The nanobody covered a largely hydrophobic stretch of β-strands and adjoining loops on a putative restriction endonuclease domain-containing protein from Gordonia, with a short, serine-rich helix at one side.

Target sequence: MKVLPEFEVVLNADYRPTIRVPDLVVCRRNAGGRSLVARDVLLAVEIVSPSSRRVDHVTKREEYAAAGIQDYWIVDLDREVRLTALTLTKDGYDEVAATGEFFSDKPFPMRLDLHSLTT

Starting nanobody: QVQLQESGGGLVQAGGSLRLSCTASGRIGSNMVLGWFRQAPGKDREFVAAIIGRAGGTDNAGSVKGRFTISRDNAKNTVYLQMNSLKPEDTAVYYCAALVFDVGDELDLKLYWGQGTQVTVSS

Folding the sequences together gives this model.
Amino acid sequence: MKVLPEFEVVLNADYRPTIRVPDLVVCRRNAGGRSLVARDVLLAVEIVSPSSRRVDHVTKREEYAAAGIQDYWIVDLDREVRLTALTLTKDGYDEVAATGEFFSDKPFPMRLDLHSLTT
Amino acid sequence: QVQLQESGGGLVQAGGSLRLSCTASGRIGSNMVLGWFRQAPGKDREFVAAIIGRAGGTDNAGSVKGRFTISRDNAKNTVYLQMNSLKPEDTAVYYCAALVFDVGDELDLKLYWGQGTQVTVSS
């Protein structure tokens, strides 16, 4: 696996393709080129703050789901750092919010610790 | 393990300026989001500013928009917070935060905090 910051992802292969640039993308080591296609994306990560437009992320949620991006994380920089982990189902994204520890085996083992470990 | 060291806090009169620095060291992954939070006495910690990408994309809390500017020196793993037009309401302990993505057999995402630096704005 590799992490690509601010890397172009082509969401569809139409003559007018939709291209998005997630803050971080996790993909297979052999995926690459000038851009990724949606099927190469293991995880898309967007980092937002209270001053960011949450409405824009509603649109991205729909676009990523339509493109078949299996896992999508929104890391919210608010009073406390919060994760919304979205996993694609038949009915769209199913979501879990976390403000502390989070663990998932999908698409690979992932561990998150959002609390200060040593203060 | 990531260590964060803040500096640049102090006492300043309203309308003045300060520049905070935060240097990250230790096991630094290739992908790290650096930012600033603050906590005033008796209040919850709140987001101030972050710098998210290599292109220098920044995000600021509404309460500091137009007054504070975040910047980054990637070669030094250092983030700066330039604070202008300071108000007494900006008085707080300012914390550097690092959100570190570490990729191996698993993806580790960890949030690290600095010890904090006091900023006091007198009227």

Numbering is sequential along each chain, not by an antibody scheme. Binder CDR3 residues L107, L109 and L111 paired backbone to backbone with target P109, R111 and D113. Binder V33 and I52 rested on target I47, while binder D59 hydrogen-bonded to target S49 and S51. Every structure, gain, loss and neutral result here was computed rather than measured.

## Mutant 1

L107→V + K110→N left predicted binding about the same. In CDR3, valine kept the backbone bonds and exchanged target W73 for V26, while asparagine removed a positive charge near target R111. Relieving that possible repulsion brought no evident benefit in this pair, and the starting design remained the running best.

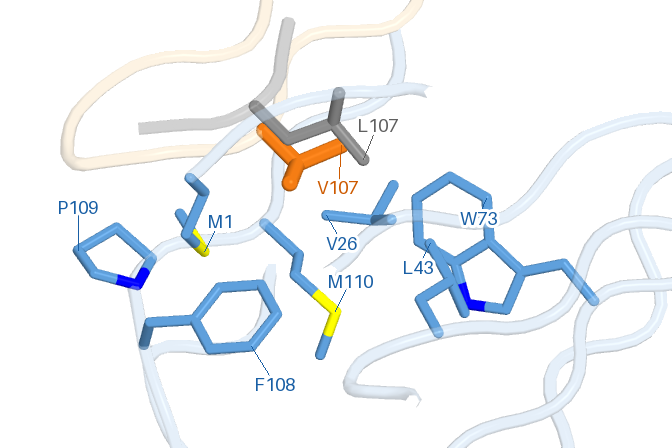
L107→V near target V26, W73 and F108, with the old side chain gray, the new one orange and target residues blue. The close-ups each come from a single predicted structure, whose polar contacts are dashed; some don't hold up in repeat predictions, and the text doesn't count them.

## Mutant 2

V33→I + L109→D was predicted to impair binding severely. V33 in CDR1 had contacted target I47, and L109 had lain against target W73 and L112. The mutant could not be placed reliably. A charge on that hydrophobic patch was a plausible cause, although neither edit was tested alone.

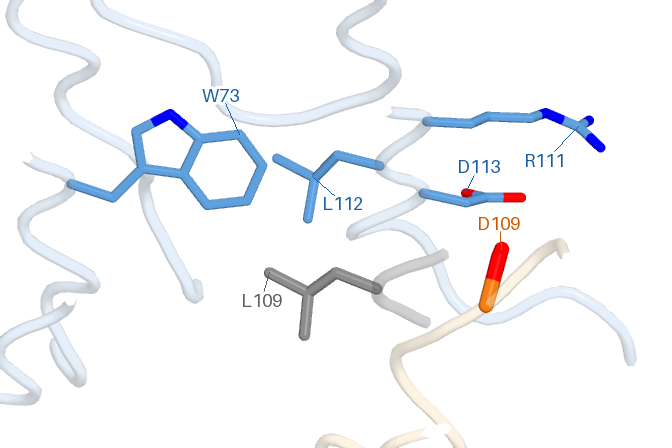
L109→D, laid onto the earlier design's pose, beside target W73 and L112.

## Mutant 3

With N31→I + F101→L, the modelled interface improved. Position 31 in CDR1 gave up target V3, P5 and L24, and the smaller side chain at 101 in CDR3 kept target L24 but lost V45. Meanwhile, binder M32 gained target L24 and I47, and binder V33 reached target L77, suggesting that CDR1 had settled more favorably. Both edits entered the running best.

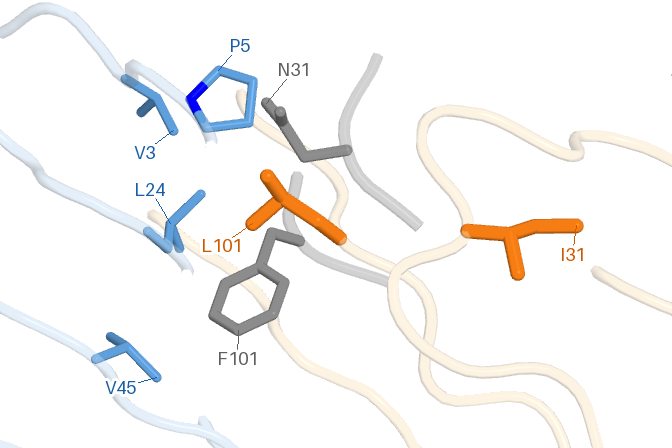
N31→I + F101→L with target V3, P5, L24 and V45.

## Mutant 4

The modelled interface deteriorated sharply with V33→G + Y112→G. Glycine at 33 lost the packing against target I47 and L77, whereas CDR3 position 112 had no stable target contact before or after. The missing hydrophobic cover may have mattered, as may the flexibility of the new glycines.

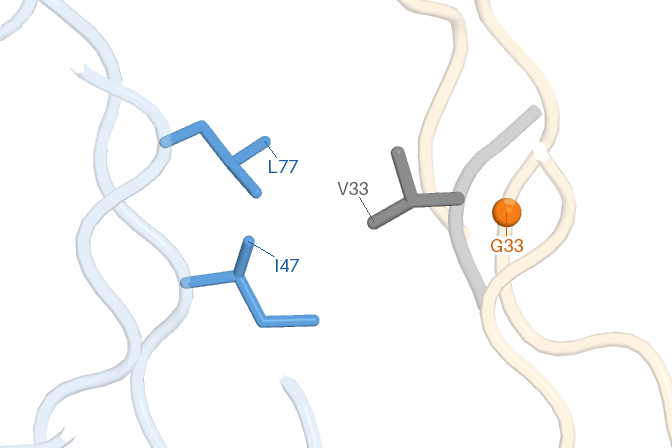
V33→G beside target I47 and L77.

## Mutant 5

I52→T + V103→F greatly impaired predicted binding. In CDR2, threonine replaced packing on target I47 and L77 with a hydrogen bond to target E6. In CDR3, phenylalanine met target M1 instead of V3. The polar bond may have been poor compensation for the lost hydrophobic contact.

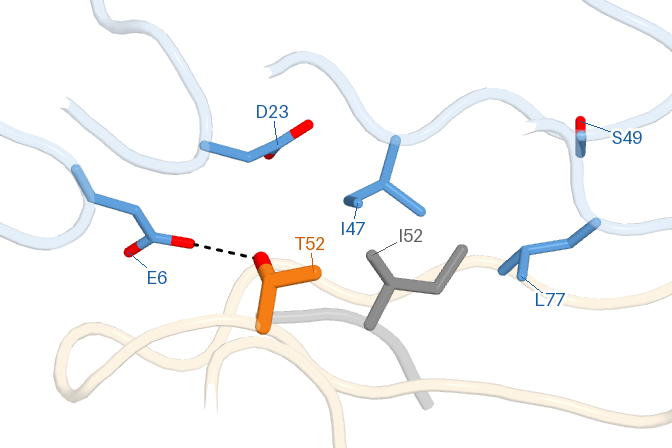
I52→T among target E6, I47 and L77.

## Mutant 6

I52→L + Y112→Q was predicted to impair binding. Leucine only grazed target I47, S49 and L77, and glutamine, like the tyrosine before it, made no lasting contact. Because leucine and isoleucine are similarly hydrophobic, the looser packing suggested that shape also mattered at 52, though an indirect effect from 112 remained possible.

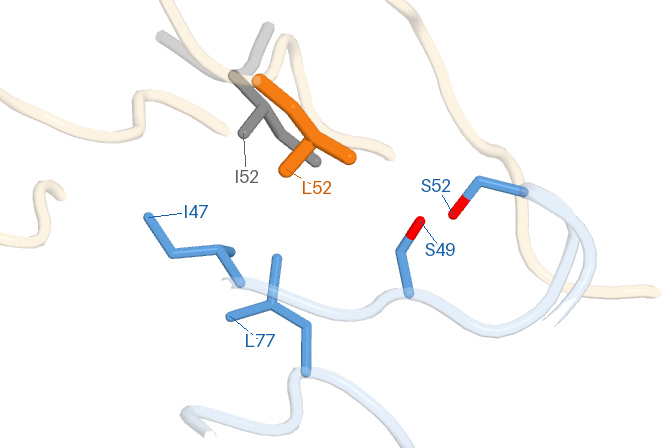
I52→L near target I47, S49 and L77.

## Mutant 7

D59→Q + L107→Q caused a large deterioration in the modelled interface, leaving no dependable placement. D59 in CDR2 had bonded to target S49 and S51, and L107 had rested on target F108. Glutamine made the first side chain longer and neutral and the second polar, so either site could have been disrupted.

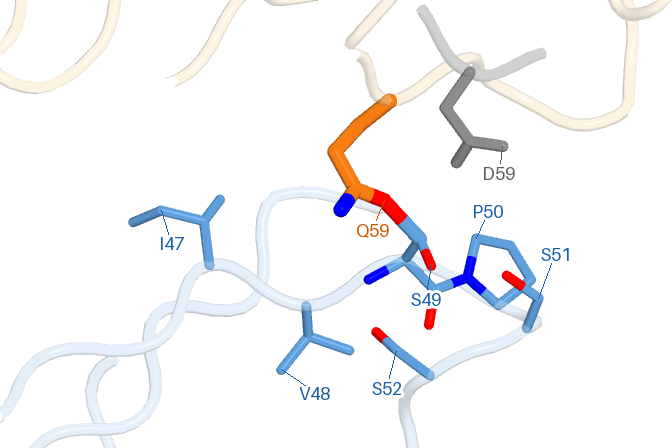
D59→Q near target S49, S51 and S52.

## Mutant 8

Predicted binding was impaired by D105→E + Y112→M. Either acid at CDR3 position 105 merely brushed target P109, and position 112 still had no stable partner. Contacts elsewhere were both gained and lost, offering no clear explanation.

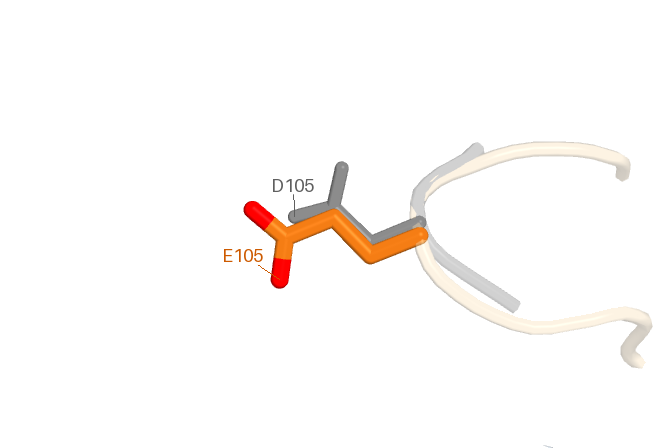
D105→E, with no target residue close enough to be drawn.

## Mutant 9

L107→V + D108→S had little effect on predicted binding, and the running best was unchanged. Valine kept target F108 and the backbone pairing while adding target V26. Serine lay against target R111, as aspartate had. Together with mutant 1, this suggested that 107 tolerated a smaller hydrophobic residue.

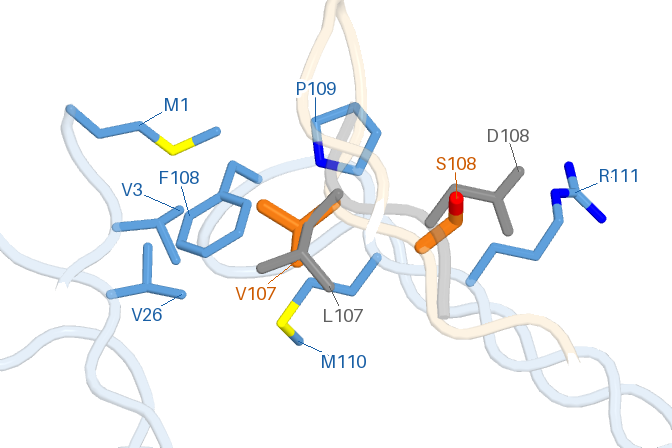
L107→V + D108→S with target V26, F108 and R111.

## Mutant 10

L107→M + L109→K was predicted to impair binding heavily, and no reliable complex emerged. The leucines had covered target F108, W73 and L112. Methionine preserved hydrophobic character, so the charge at 109 was the likelier cause, echoing mutant 2.

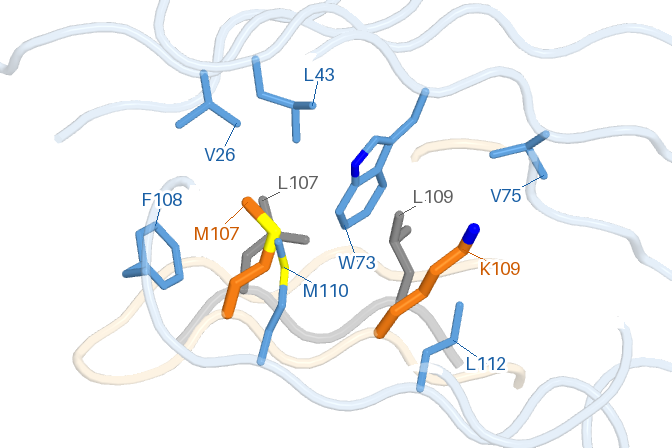
L107→M + L109→K near target W73, F108 and L112.

## Mutant 11

With D59→E + L109→F, the modelled interface deteriorated greatly. The longer acid hydrogen-bonded to target S52 instead of S49 and S51. Phenylalanine retained target W73, L112 and the backbone bonds, but binder E106 lost its salt bridge to target R111. Altered reach at 59 or added bulk at 109 could have been responsible.

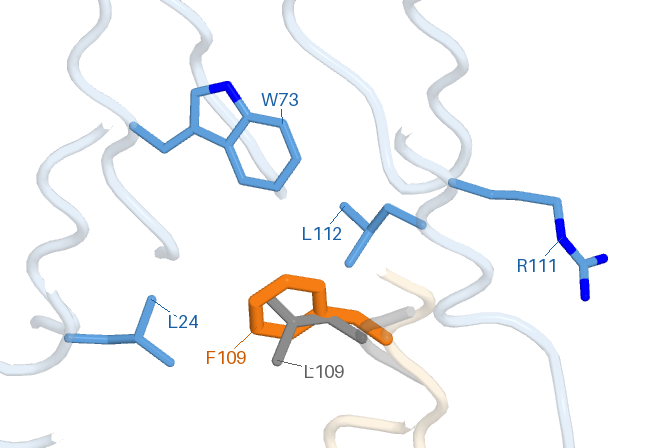
L109→F beside target W73, R111 and L112.

## Mutant 12

L101→F + L111→Y impaired predicted binding. The restored phenylalanine touched target V3 as well as L24. Tyrosine kept target V81 and L114, adding target L77 and a backbone bond to S116. These gains did not explain the result, although binder N60 and K110 lost their respective contacts with target S51 and D113.

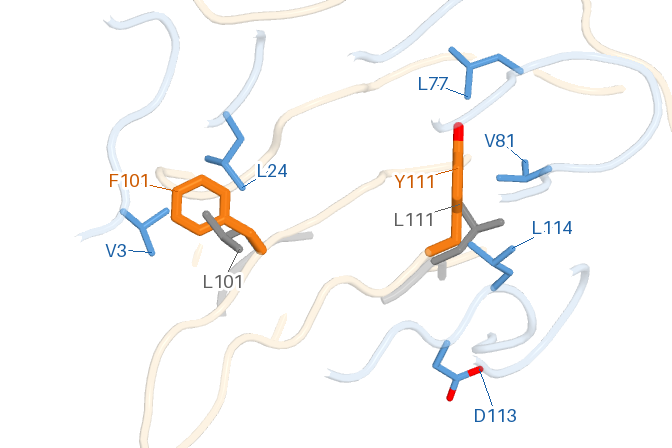
L101→F + L111→Y with target V3, L24, L77, V81 and L114.

## Mutant 13

D59→G + L107→R severely impaired predicted binding, and the binder's position became uncertain. Glycine removed the side chain that had engaged the target serines, while arginine introduced a charge where leucine had met target F108. Either could account for the loss.

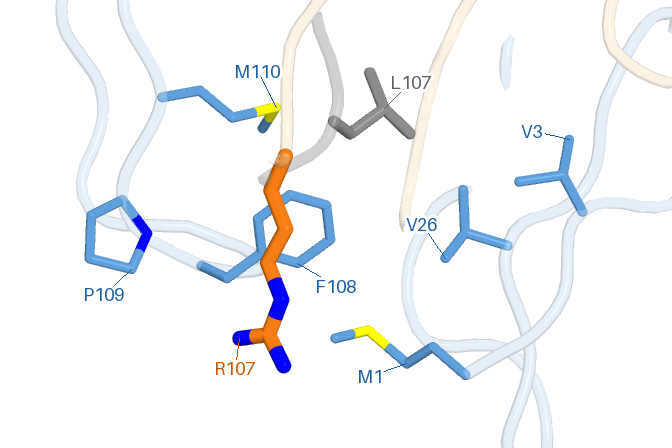
L107→R near target V26, F108 and M110.

## Mutant 14

The modelled interface deteriorated markedly with I52→H + L109→F. Histidine kept target I47 and bonded to target D23 but lost L77. Phenylalanine added target L24 to the existing contacts at 109. As in mutant 11, the ring may have been too bulky, but its effect was not isolated.

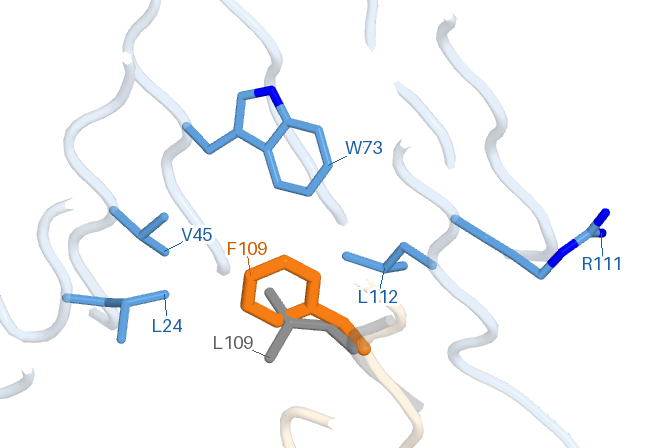
L109→F among target L24, W73 and L112.

## Mutant 15

A55→R + G57→I was predicted to improve binding. In CDR2, alanine had offered target E6 only a backbone hydrogen bond; arginine kept it and added packing and a salt bridge. Position 57 had no stable target contact in either form. Charge pairing was therefore the more apparent explanation, though unproven, and both edits joined the running best.

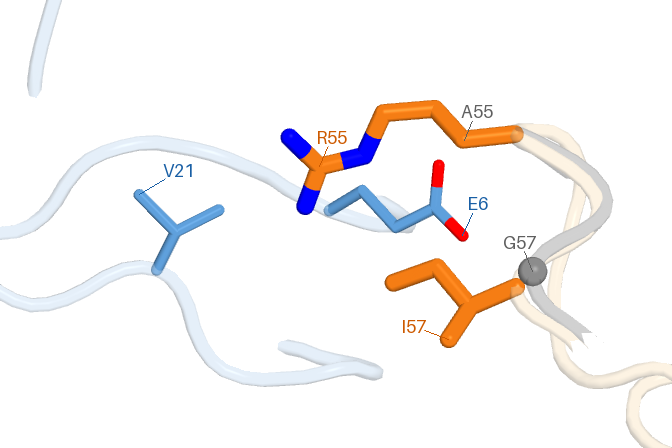
A55→R + G57→I near target E6 and V21.

## Mutant 16

G53→H + L107→I strongly impaired predicted binding. Histidine in CDR2, like glycine, only skimmed target E6, while isoleucine added target M1, V26 and M110. However, binder V33 and I52 lost target L77, and binder R54 lost its backbone bond to target E6, suggesting a disturbed CDR2.

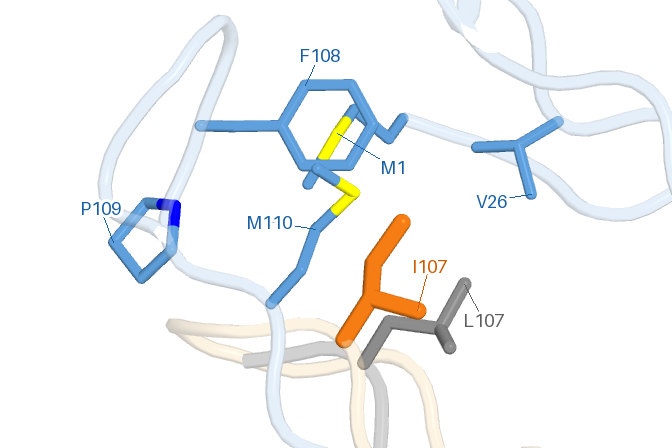
L107→I with target M1, V26, F108 and M110.

## Mutant 17

With G53→H + K110→R, the modelled interface deteriorated. Arginine traded target D113 for S116 and sat near the like-charged target R111. Histidine again scarcely met target E6, and the same contacts of binder I52 and R54 disappeared. That recurrence suggested glycine at 53 supported the loop's shape.

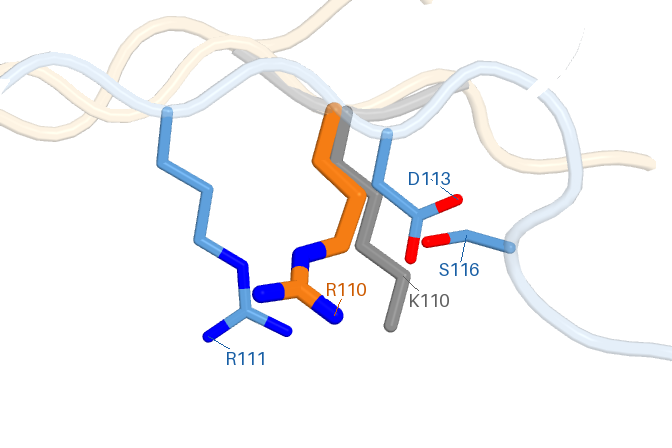
K110→R near target R111, D113 and S116.

## Final design and target preferences

The overall best was mutant 15, carrying N31→I + A55→R + G57→I + F101→L. It was predicted to bind better than the starting design, with moderate confidence in its modelled interface.

Final sequence: QVQLQESGGGLVQAGGSLRLSCTASGRIGSIMVLGWFRQAPGKDREFVAAIIGRRGITDNAGSVKGRFTISRDNAKNTVYLQMNSLKPEDTAVYYCAALVLDVGDELDLKLYWGQGTQVTVSS

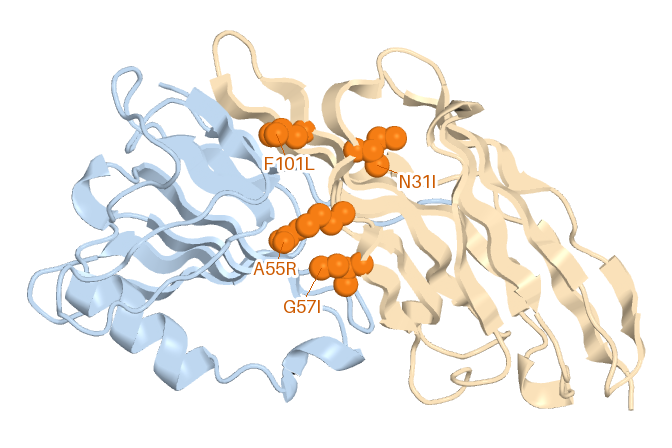
The final complex, with the target pale blue, the binder pale orange and side chains that differ from the start as orange spheres.

The predictions favored a CDR3 that paired with the target backbone from P109 to D113 and presented aliphatic side chains: leucine or valine at 107, and leucine at 109 and 111. They also favored hydrophobic cover of target L24, I47 and L77 by binder M32, V33, I52 and L101. At the polar sites, the preferred design placed aspartate at 59 against target S49 and S51, and arginine at 55 against target E6.

Because edits came in pairs, individual preferences remained inferences. The predictions argued against charge or aromatic bulk at binder position 109, polar residues at 107, removing the side chain at 33, and replacing binder I52, G53 or D59. Added contacts alone did not ensure better predicted binding.